# Fitting a minibinder to a bacterial DUF4440 protein

The site on this bacterial DUF4440 domain-containing protein posed a mixed chemical problem. Methionines, leucines and aromatic rings offered greasy surface, but acidic side chains and a lysine lay among them. A binder had to cover nonpolar atoms without leaving charged groups stripped of water and unpaired.

Target sequence: MIYKTKSKLLMVILFCMNSIIINSQTNKTEKMTVEQQNVLNTIEKMTTAFQNKKIDEVMACYEPNAVVVFEPELPISDTNVLKEMFTKMSMLNPIFTYSGHEVFITGNIATHITPWKMTAKAPDGTDIKESGLSIAVLRKQDDGTWLMILDNPHGQFLMNK

Starting 63-residue binder: SSIKEKIKKIRERMKNRKFSEFMRMFLISLIQEIESGDSDGFDPSAKEVMLEMLEKIYNRFVS

Backbone model:
């Protein structure tokens, strides 16, 4: 009697534990299409160029009238101002890490979304860290490349306001 | 208001608004360059860009 009762209790405990594990998730992994990868390539090209201080290559990832939101509530579209801002910020030796990418495409318009973390170093050696949610809108060009028309690395702003 | 006065008010605004780290470092660099007179040399285009940027920041965050 006692041995059978304890054995049945042990099997019930193991079954419940397995049921909890099975119920824990259903994951669906989506692979990027060729066009989604082409959109992502523009973002990665811009990031690499910026980290290497190739500011003309950074600017080449944007349409001439693109809007960049360097600070919440401060959209900038003047090319000479944008180039100066990217130049000065590149001197901090920033390194970006992205924790994932979402790309949504409708016709010739795409949206790219990524959470980012950044480390940098001020000229006096002070460590700088920042994070945010980048939202970019891109347009497909006649040559099939994608360029940014809006770049907002502060997409989280209204969540924290 | 003068450029000097606008810089003073931007510095005061930096004390009571949490700017992003990039923006904070950009402002420090911009102000230092304007105050040092490097943009006052013989390149009017660089001076115009820096003063335009200062004006945009002042109008958005101070005035």
């Amino acid at each position: 009697m006692i041995y059978k009762t304890k054995s049945k209790l042990l099997m019930v405990i193991l079954f419940c534990m397995n049921s909890i594990i099975i119920n824990s998730q259903t994951n669906k992994t989506e692979k990027m299409t060729v066009e989604q990868q082409n959109v992502l390539n523009t973002i990665e090209k811009m990031t690499t160029a910026f980290q290497n201080k190739k500011i003309d290559e950074v600017m080449a990832c944007y349409e001439p009238n693109a809007v960049v939101v360097f600070e919440p509530e401060l959209p900038i579209s003047d090319t000479n101002v944008l180039k100066e801002m990217f130049t000065k910020m590149s001197m901090l030796n920033p390194i970006f890490t992205y924790s994932g990418h979402e790309v949504f495409i409708t016709g010739n318009i795409a949206t790219h979304i990524t959470p980012w973390k950044m480390t940098a170093k001020a000229p006096d050696g002070t460590d700088i860290k920042e994070s945010g949610l980048s939202i970019a809108v891109l347009r497909k060009q006649d040559d099939g490349t994608w360029l940014m028309i809006l770049d907002n690395p502060h997409g989280q702003f209204l969540m924290n306001k | 208001s003068s450029i000097k006065e606008k810089i003073k008010k931007i510095r005061e605004r930096m004390k009571n608004r949490k700017f992003s780290e990039f923006m904070r470092m950009f402002l420090i660099s911009l102000i230092q360059e304007i105050e040092s007179g490097d943009s006052d040399g013989f390149d009017p285009s660089a001076k115009e860009v820096m003063l335009e940027m200062l004006e945009k920041i002042y109008n958005r965050f101070v005035s």

All structures and outcomes here were computed rather than measured, with shifts in binding taken from how a structure predictor rated each mutant's interface. Each mutant was made from, and compared with, the best design so far, called the baseline. Changes always refer to binder residues.

## The binder's loop and the start of helix 2

Phe19Tyr added a hydroxyl to a loop ring that rested against the target's Glu71. The mutant ranked far worse and gave no reliable bound structure. The hydroxyl may have lacked room or a partner.

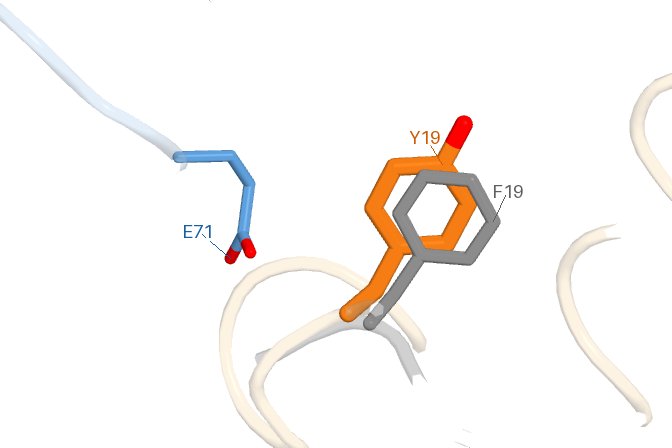
Phe19Tyr near Glu71, with the old side chain gray, the new one orange and target residues blue. Here and below, any dashes link polar atoms that lie close in one sampled model; the text goes by what most predictions agree on, which may be fewer bonds.

Glu21Leu replaced a helix 2 residue that lay against the target's Ile128 and Glu130 and made a backbone hydrogen bond to the latter. Predicted affinity decreased. Leucine kept that bond and the Ile128 contact but lost the packing on Glu130, so removing an acid near another acid brought no net benefit.

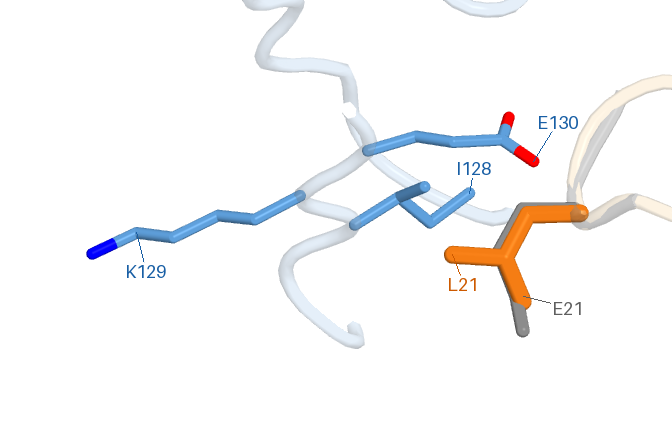
Glu21Leu with target Ile128, Lys129 and Glu130.

Ser20Ala removed the hydroxyl from a loop serine that hydrogen-bonded to the target's Glu71 through both backbone and side chain. It came out far behind in the prediction, without a trustworthy placement. The hydroxyl's bond to the carboxylate probably helped anchor the loop.

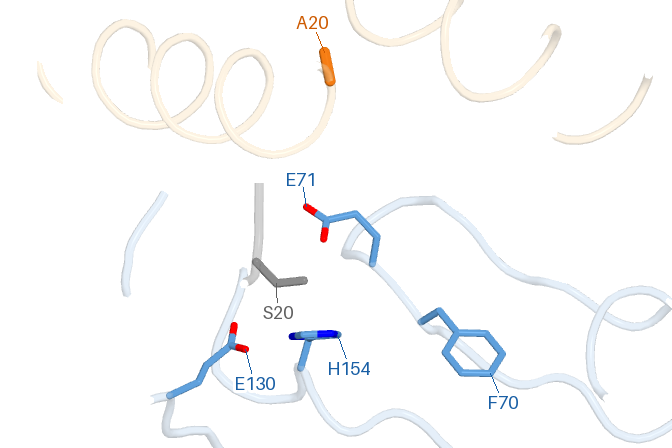
Ser20Ala laid onto the earlier design's pose, with target Phe70, Glu71, Glu130 and His154.

Phe19Leu and Phe22Leu together removed the ring beside the target's Glu71 and a helix 2 ring nestled among its Met89, Leu92, Pro94, Phe96 and Met118. The pair was predicted to impair binding severely. Leu19 still touched Glu71, while Leu22 kept only Leu92 and Met118 from that pocket. Either substitution could have been responsible.

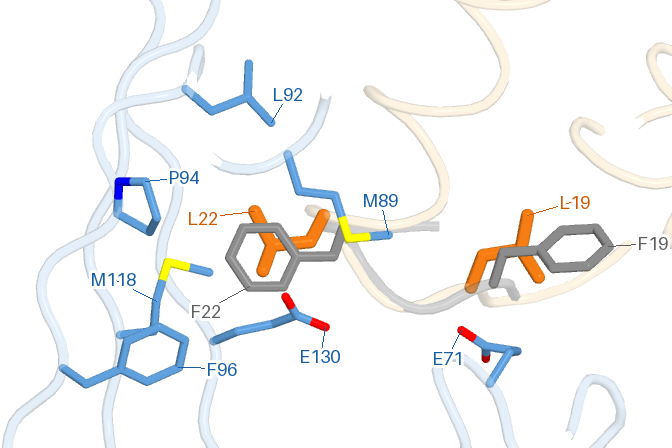
Phe19Leu and Phe22Leu with target Glu71, Glu130 and the pocket around Met89 and Met118.

## The charged borders and their neighbors

Glu33Gln neutralized a helix 2 acid that paired with the target's Lys88 but sat near its Glu84. Alongside it, Arg60Glu reversed a helix 3 charge that bound the side chain and backbone of target Glu73. This mutant ranked worse. Gln33 still hydrogen-bonded to Lys88, and Glu60 still lay against Glu73 and Leu74, but both salt bridges and the bond to Glu73's backbone were gone. Poorer charge matching was a plausible cause.

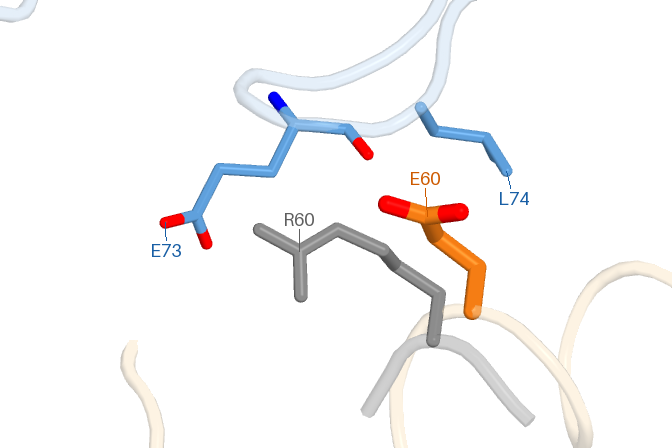
Arg60Glu with target Glu73 and Leu74.

Arg17His, Ile57Val and Phe61Leu shortened three side chains at once. In the loop, Arg17 had formed salt bridges with the target's Glu71 and Glu73; on helix 3, Ile57 had grazed its Leu74, and Phe61 had covered Glu71 and Leu74. Predicted affinity fell steeply, and the docking became uncertain. Histidine, short and mostly neutral, was a poor chemical substitute for arginine, though lost packing could also have mattered.

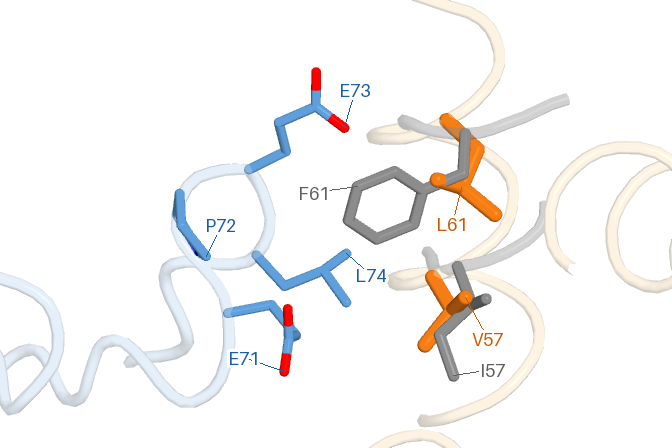
Ile57Val and Phe61Leu with target Glu71, Pro72, Glu73 and Leu74.

Glu33Asp shortened the acid between the target's Lys88 and Glu84. It was predicted to bind better and became the baseline. Both the salt bridge and the nearby like charge persisted, while binder Phe61 lost touch with Glu71. These contacts did not explain the gain, although a less flexible side chain may cost less to hold in place.

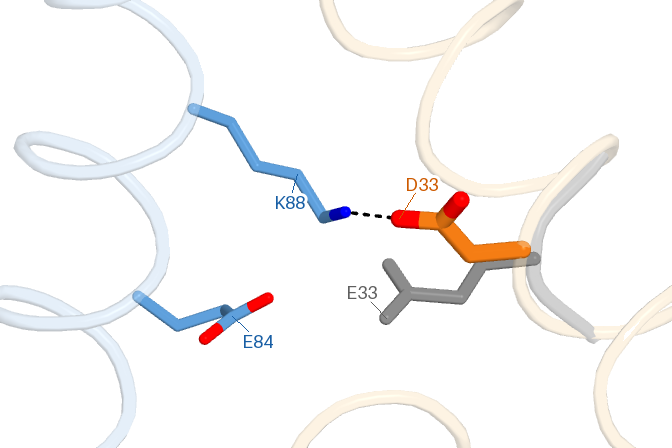
Glu33Asp with target Glu84 and Lys88.

Ser20Lys replaced the loop's hydrogen-bonding partner for target Glu71, while Lys56Trp enlarged a helix 3 residue that brushed target Ile76. The mutant ranked far worse, and no dependable complex emerged. Lysine's charge suited Glu71 in principle, but its length probably prevented serine's close bond. The tryptophan's share of the loss was unknown.

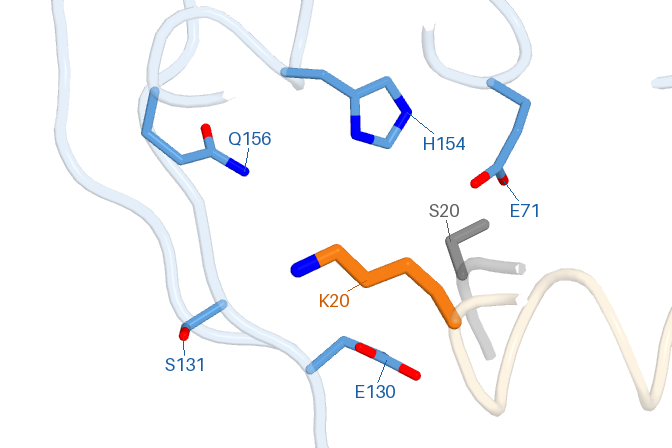
Ser20Lys with target Glu71, Glu130, Ser131, His154 and Gln156.

## The nonpolar core and the acidic loop beside it

Phe22Leu was next tested alone, in the target pocket running from Met89 to Met118. Predicted binding was essentially unchanged, and Phe22 stayed. Leucine touched those methionines but no longer Leu92, Pro94 or Phe96, so an aromatic ring seemed dispensable here. This pointed to Phe19Leu as the likelier cause of the earlier double mutant's loss, although the baselines differed.

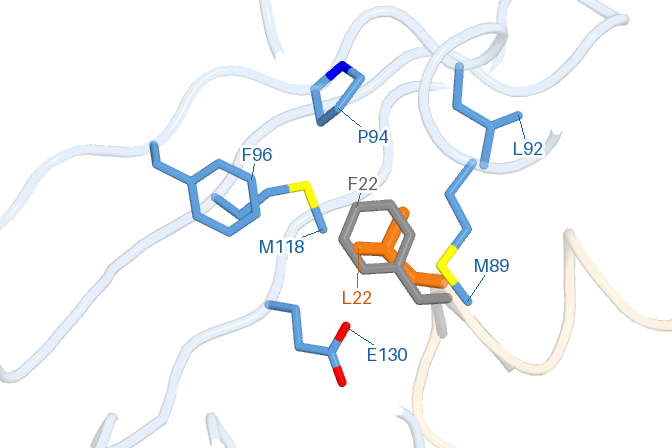
Phe22Leu with target Met89, Leu92, Pro94, Phe96, Met118 and Glu130.

Ala46Thr and Met53Ile both altered helix 3, where Ala46 had no consistent partner and Met53 touched the target's Ile76, Val81 and Met85. The pair came out ahead in the prediction and was carried forward. Ile53 exchanged Ile76 for Glu84, which Thr46 also grazed. Binder Asp33 no longer sat close to that acid, and Arg17 gained a hydrogen bond to the backbone of target Pro72. A small reseating of the binder may have helped, but neither change could be credited alone.

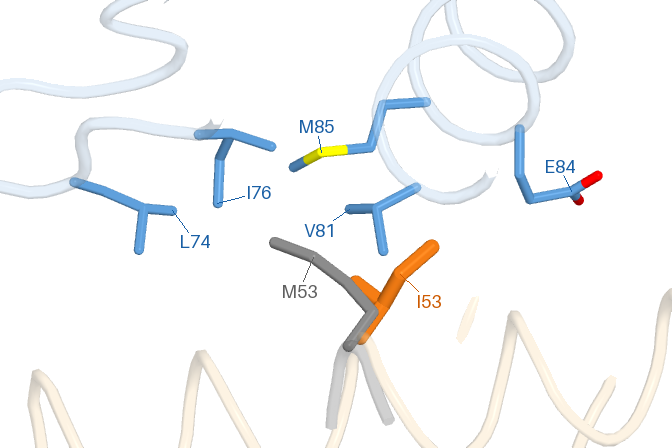
Met53Ile with target Leu74, Ile76, Val81, Glu84 and Met85.

Lys18Leu removed a charge from a loop residue that only skimmed the target's Glu71. It was predicted to bind much worse. Leu18 found no steady partner, and neighboring Arg17 lost its salt bridges to Glu71 and Glu73 and its bond to Pro72. Lysine may have supported the loop's shape or its attraction to this acidic patch despite making little direct contact.

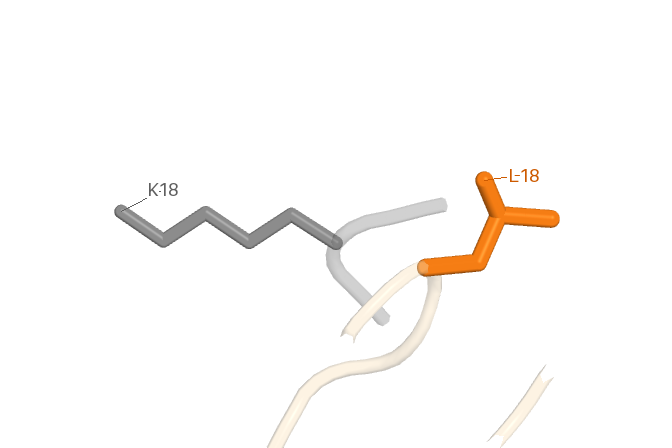
Lys18Leu, with no target residue close enough to be drawn.

Arg60Lys kept the positive charge on the residue that bound the target's Glu73 and leaned on Leu74. It ranked about level with the baseline, which retained arginine. Lysine preserved the packing and the hydrogen bond to Glu73's backbone but not the salt bridge, suggesting that this ion pair was not essential.

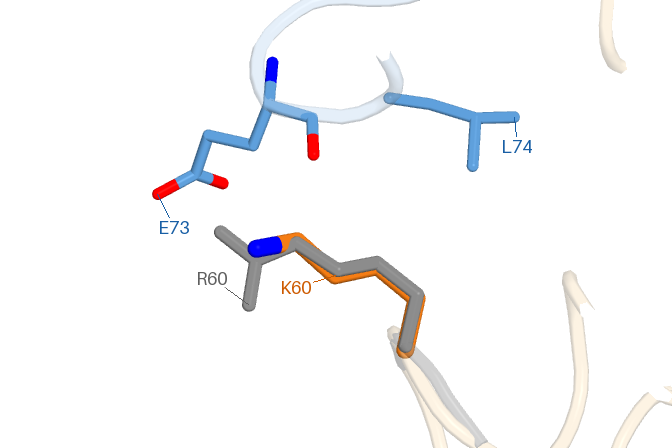
Arg60Lys with target Glu73 and Leu74.

Phe22Met, Met23Phe and Leu30Ile reshaped the face of helix 2. Phe22 had filled the target's Met89 pocket, Met23 had touched its Phe70 and Glu71, and Leu30 had scarcely reached its Lys88. Predicted affinity increased, and all three entered the baseline. Met22 contacted Met89, Pro94 and Met118, Phe23 lay against Glu71 and Leu74, and Ile30 settled onto Lys88. Redistributing the bulk perhaps improved the fit, though the separate contributions were unresolved.

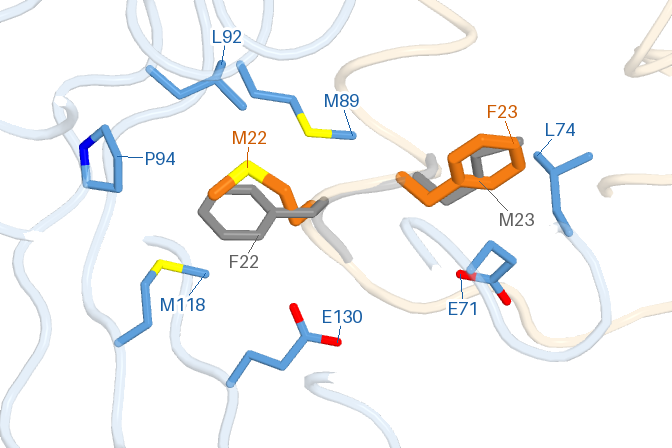
Phe22Met and Met23Phe with target residues including Glu71, Leu74, Met89, Pro94 and Met118.

Ser20Thr added a methyl group beside the hydroxyl that bound target Glu71. The prediction hardly moved, so serine remained. Threonine preserved the hydrogen bonds and added packing on Glu71, supporting the idea that this position needed a hydroxyl close to the backbone.

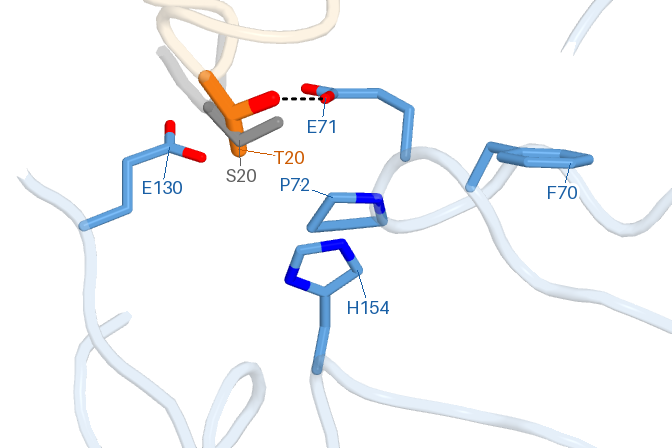
Ser20Thr with target Phe70, Glu71, Pro72, Glu130 and His154.

Phe61Arg put a positive charge in place of the ring that now rested on target Leu74, near the acidic loop. The mutant fell far behind in the prediction and could not be placed with confidence. Nearby acids apparently could not compensate for losing the ring's nonpolar cover.

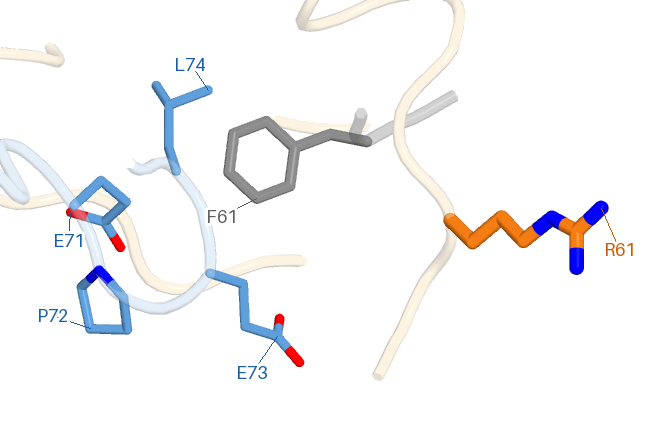
Phe61Arg laid onto the earlier design's pose, with target Glu71, Pro72, Glu73 and Leu74.

Phe19Gln swapped the ring against target Glu71 for a polar amide. This was predicted to impair binding. Gln19 made only glancing contact with Glu71. Together with the tyrosine and leucine mutants, it suggested a preference for a flat, wholly nonpolar ring.

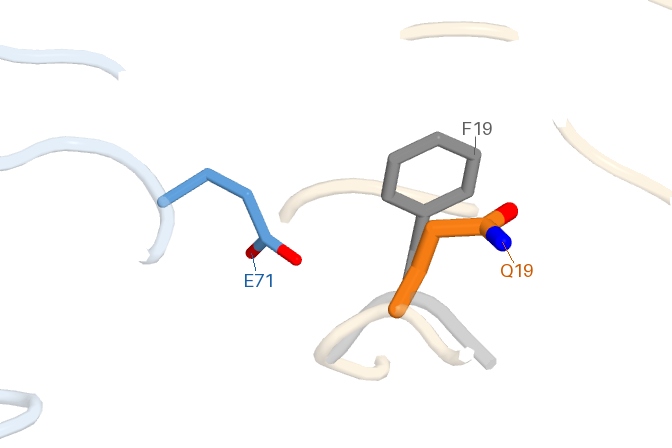
Phe19Gln with target Glu71.

Phe26Met replaced a helix 2 ring set against the target's Met85, Lys88 and Met89. The mutant ranked better and became the baseline. Met26 kept the same partners, while binder Met22 reached target Phe50 and binder Phe23 gained Phe70 and Met85. The slimmer, flexible side chain probably let its neighbors sit deeper.

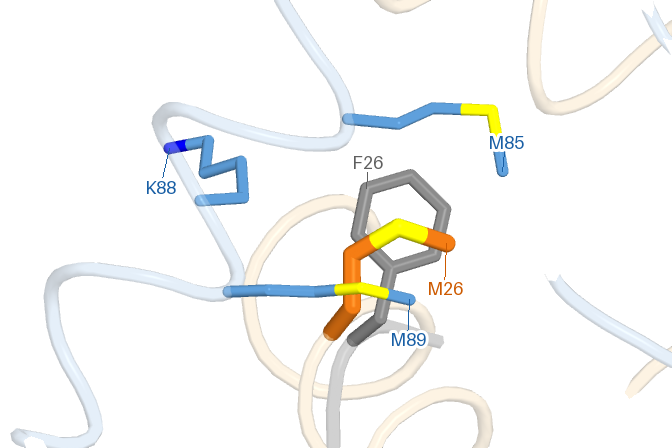
Phe26Met with target Met85, Lys88 and Met89.

Ser20Thr was retested on this baseline, where serine still hydrogen-bonded to target Glu71. Predicted affinity held steady, and the change was not kept. Threonine maintained those bonds and also touched the target's Glu71, Pro72 and His154, showing that added contact need not improve a prediction.

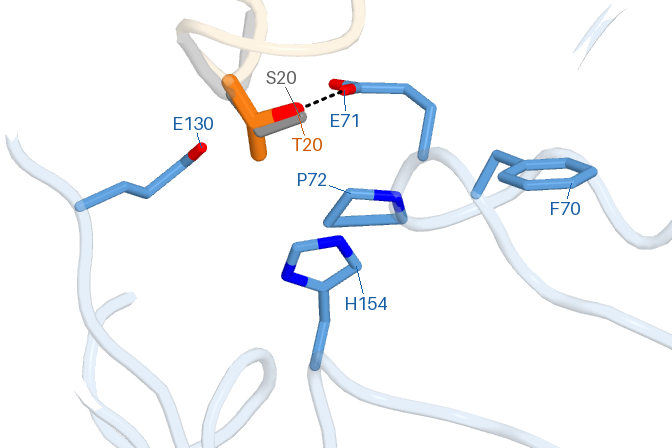
Ser20Thr in the Met26 design, with target Phe70, Glu71, Pro72, Glu130 and His154.

## The whole interface

The best design carried Phe22Met, Met23Phe, Phe26Met, Leu30Ile, Glu33Asp, Ala46Thr and Met53Ile. It ranked far better than the start, with a confidently predicted interface.

Final sequence: SSIKEKIKKIRERMKNRKFSEMFRMMLISIIQDIESGDSDGFDPSTKEVMLEILEKIYNRFVS

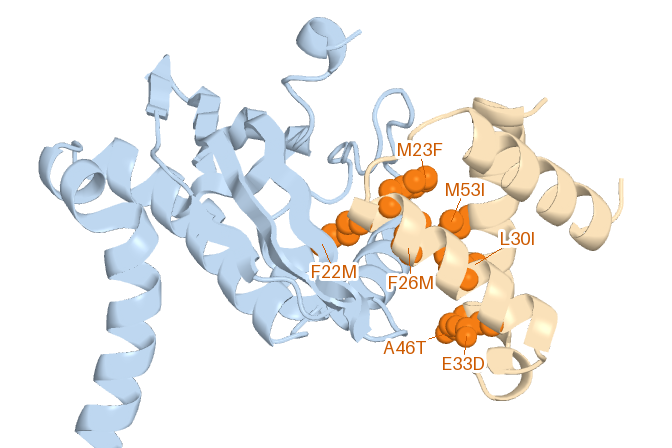
The final complex, with the target pale blue, the binder pale orange and side chains differing from the start as orange spheres.

Opposite the target's Glu71 and Glu73, the predictions favored preserving the binder's loop: positive Arg17 and Lys18, phenylalanine at 19, and serine or threonine at 20. Nearby, they favored a phenylalanine at 61 over Leu74 and accepted arginine or lysine at 60.

Over the nonpolar surface around the target's Met85, Met89 and Met118, they favored methionine at binder position 26, with Met22, Phe23 and Ile30 supported only as a group, and Thr46 and Ile53 only as a pair. At the edges, aspartate at 33 was preferred to glutamate for meeting target Lys88, and glutamate at 21 was preferred to leucine.

The predictions argued against removing the hydroxyl at 20, putting leucine at 18, introducing polar groups at 19 or 61, and giving up the complementary charges at 33 and 60 together. Overall, they favored a pliable nonpolar center bordered by well-placed polar partners.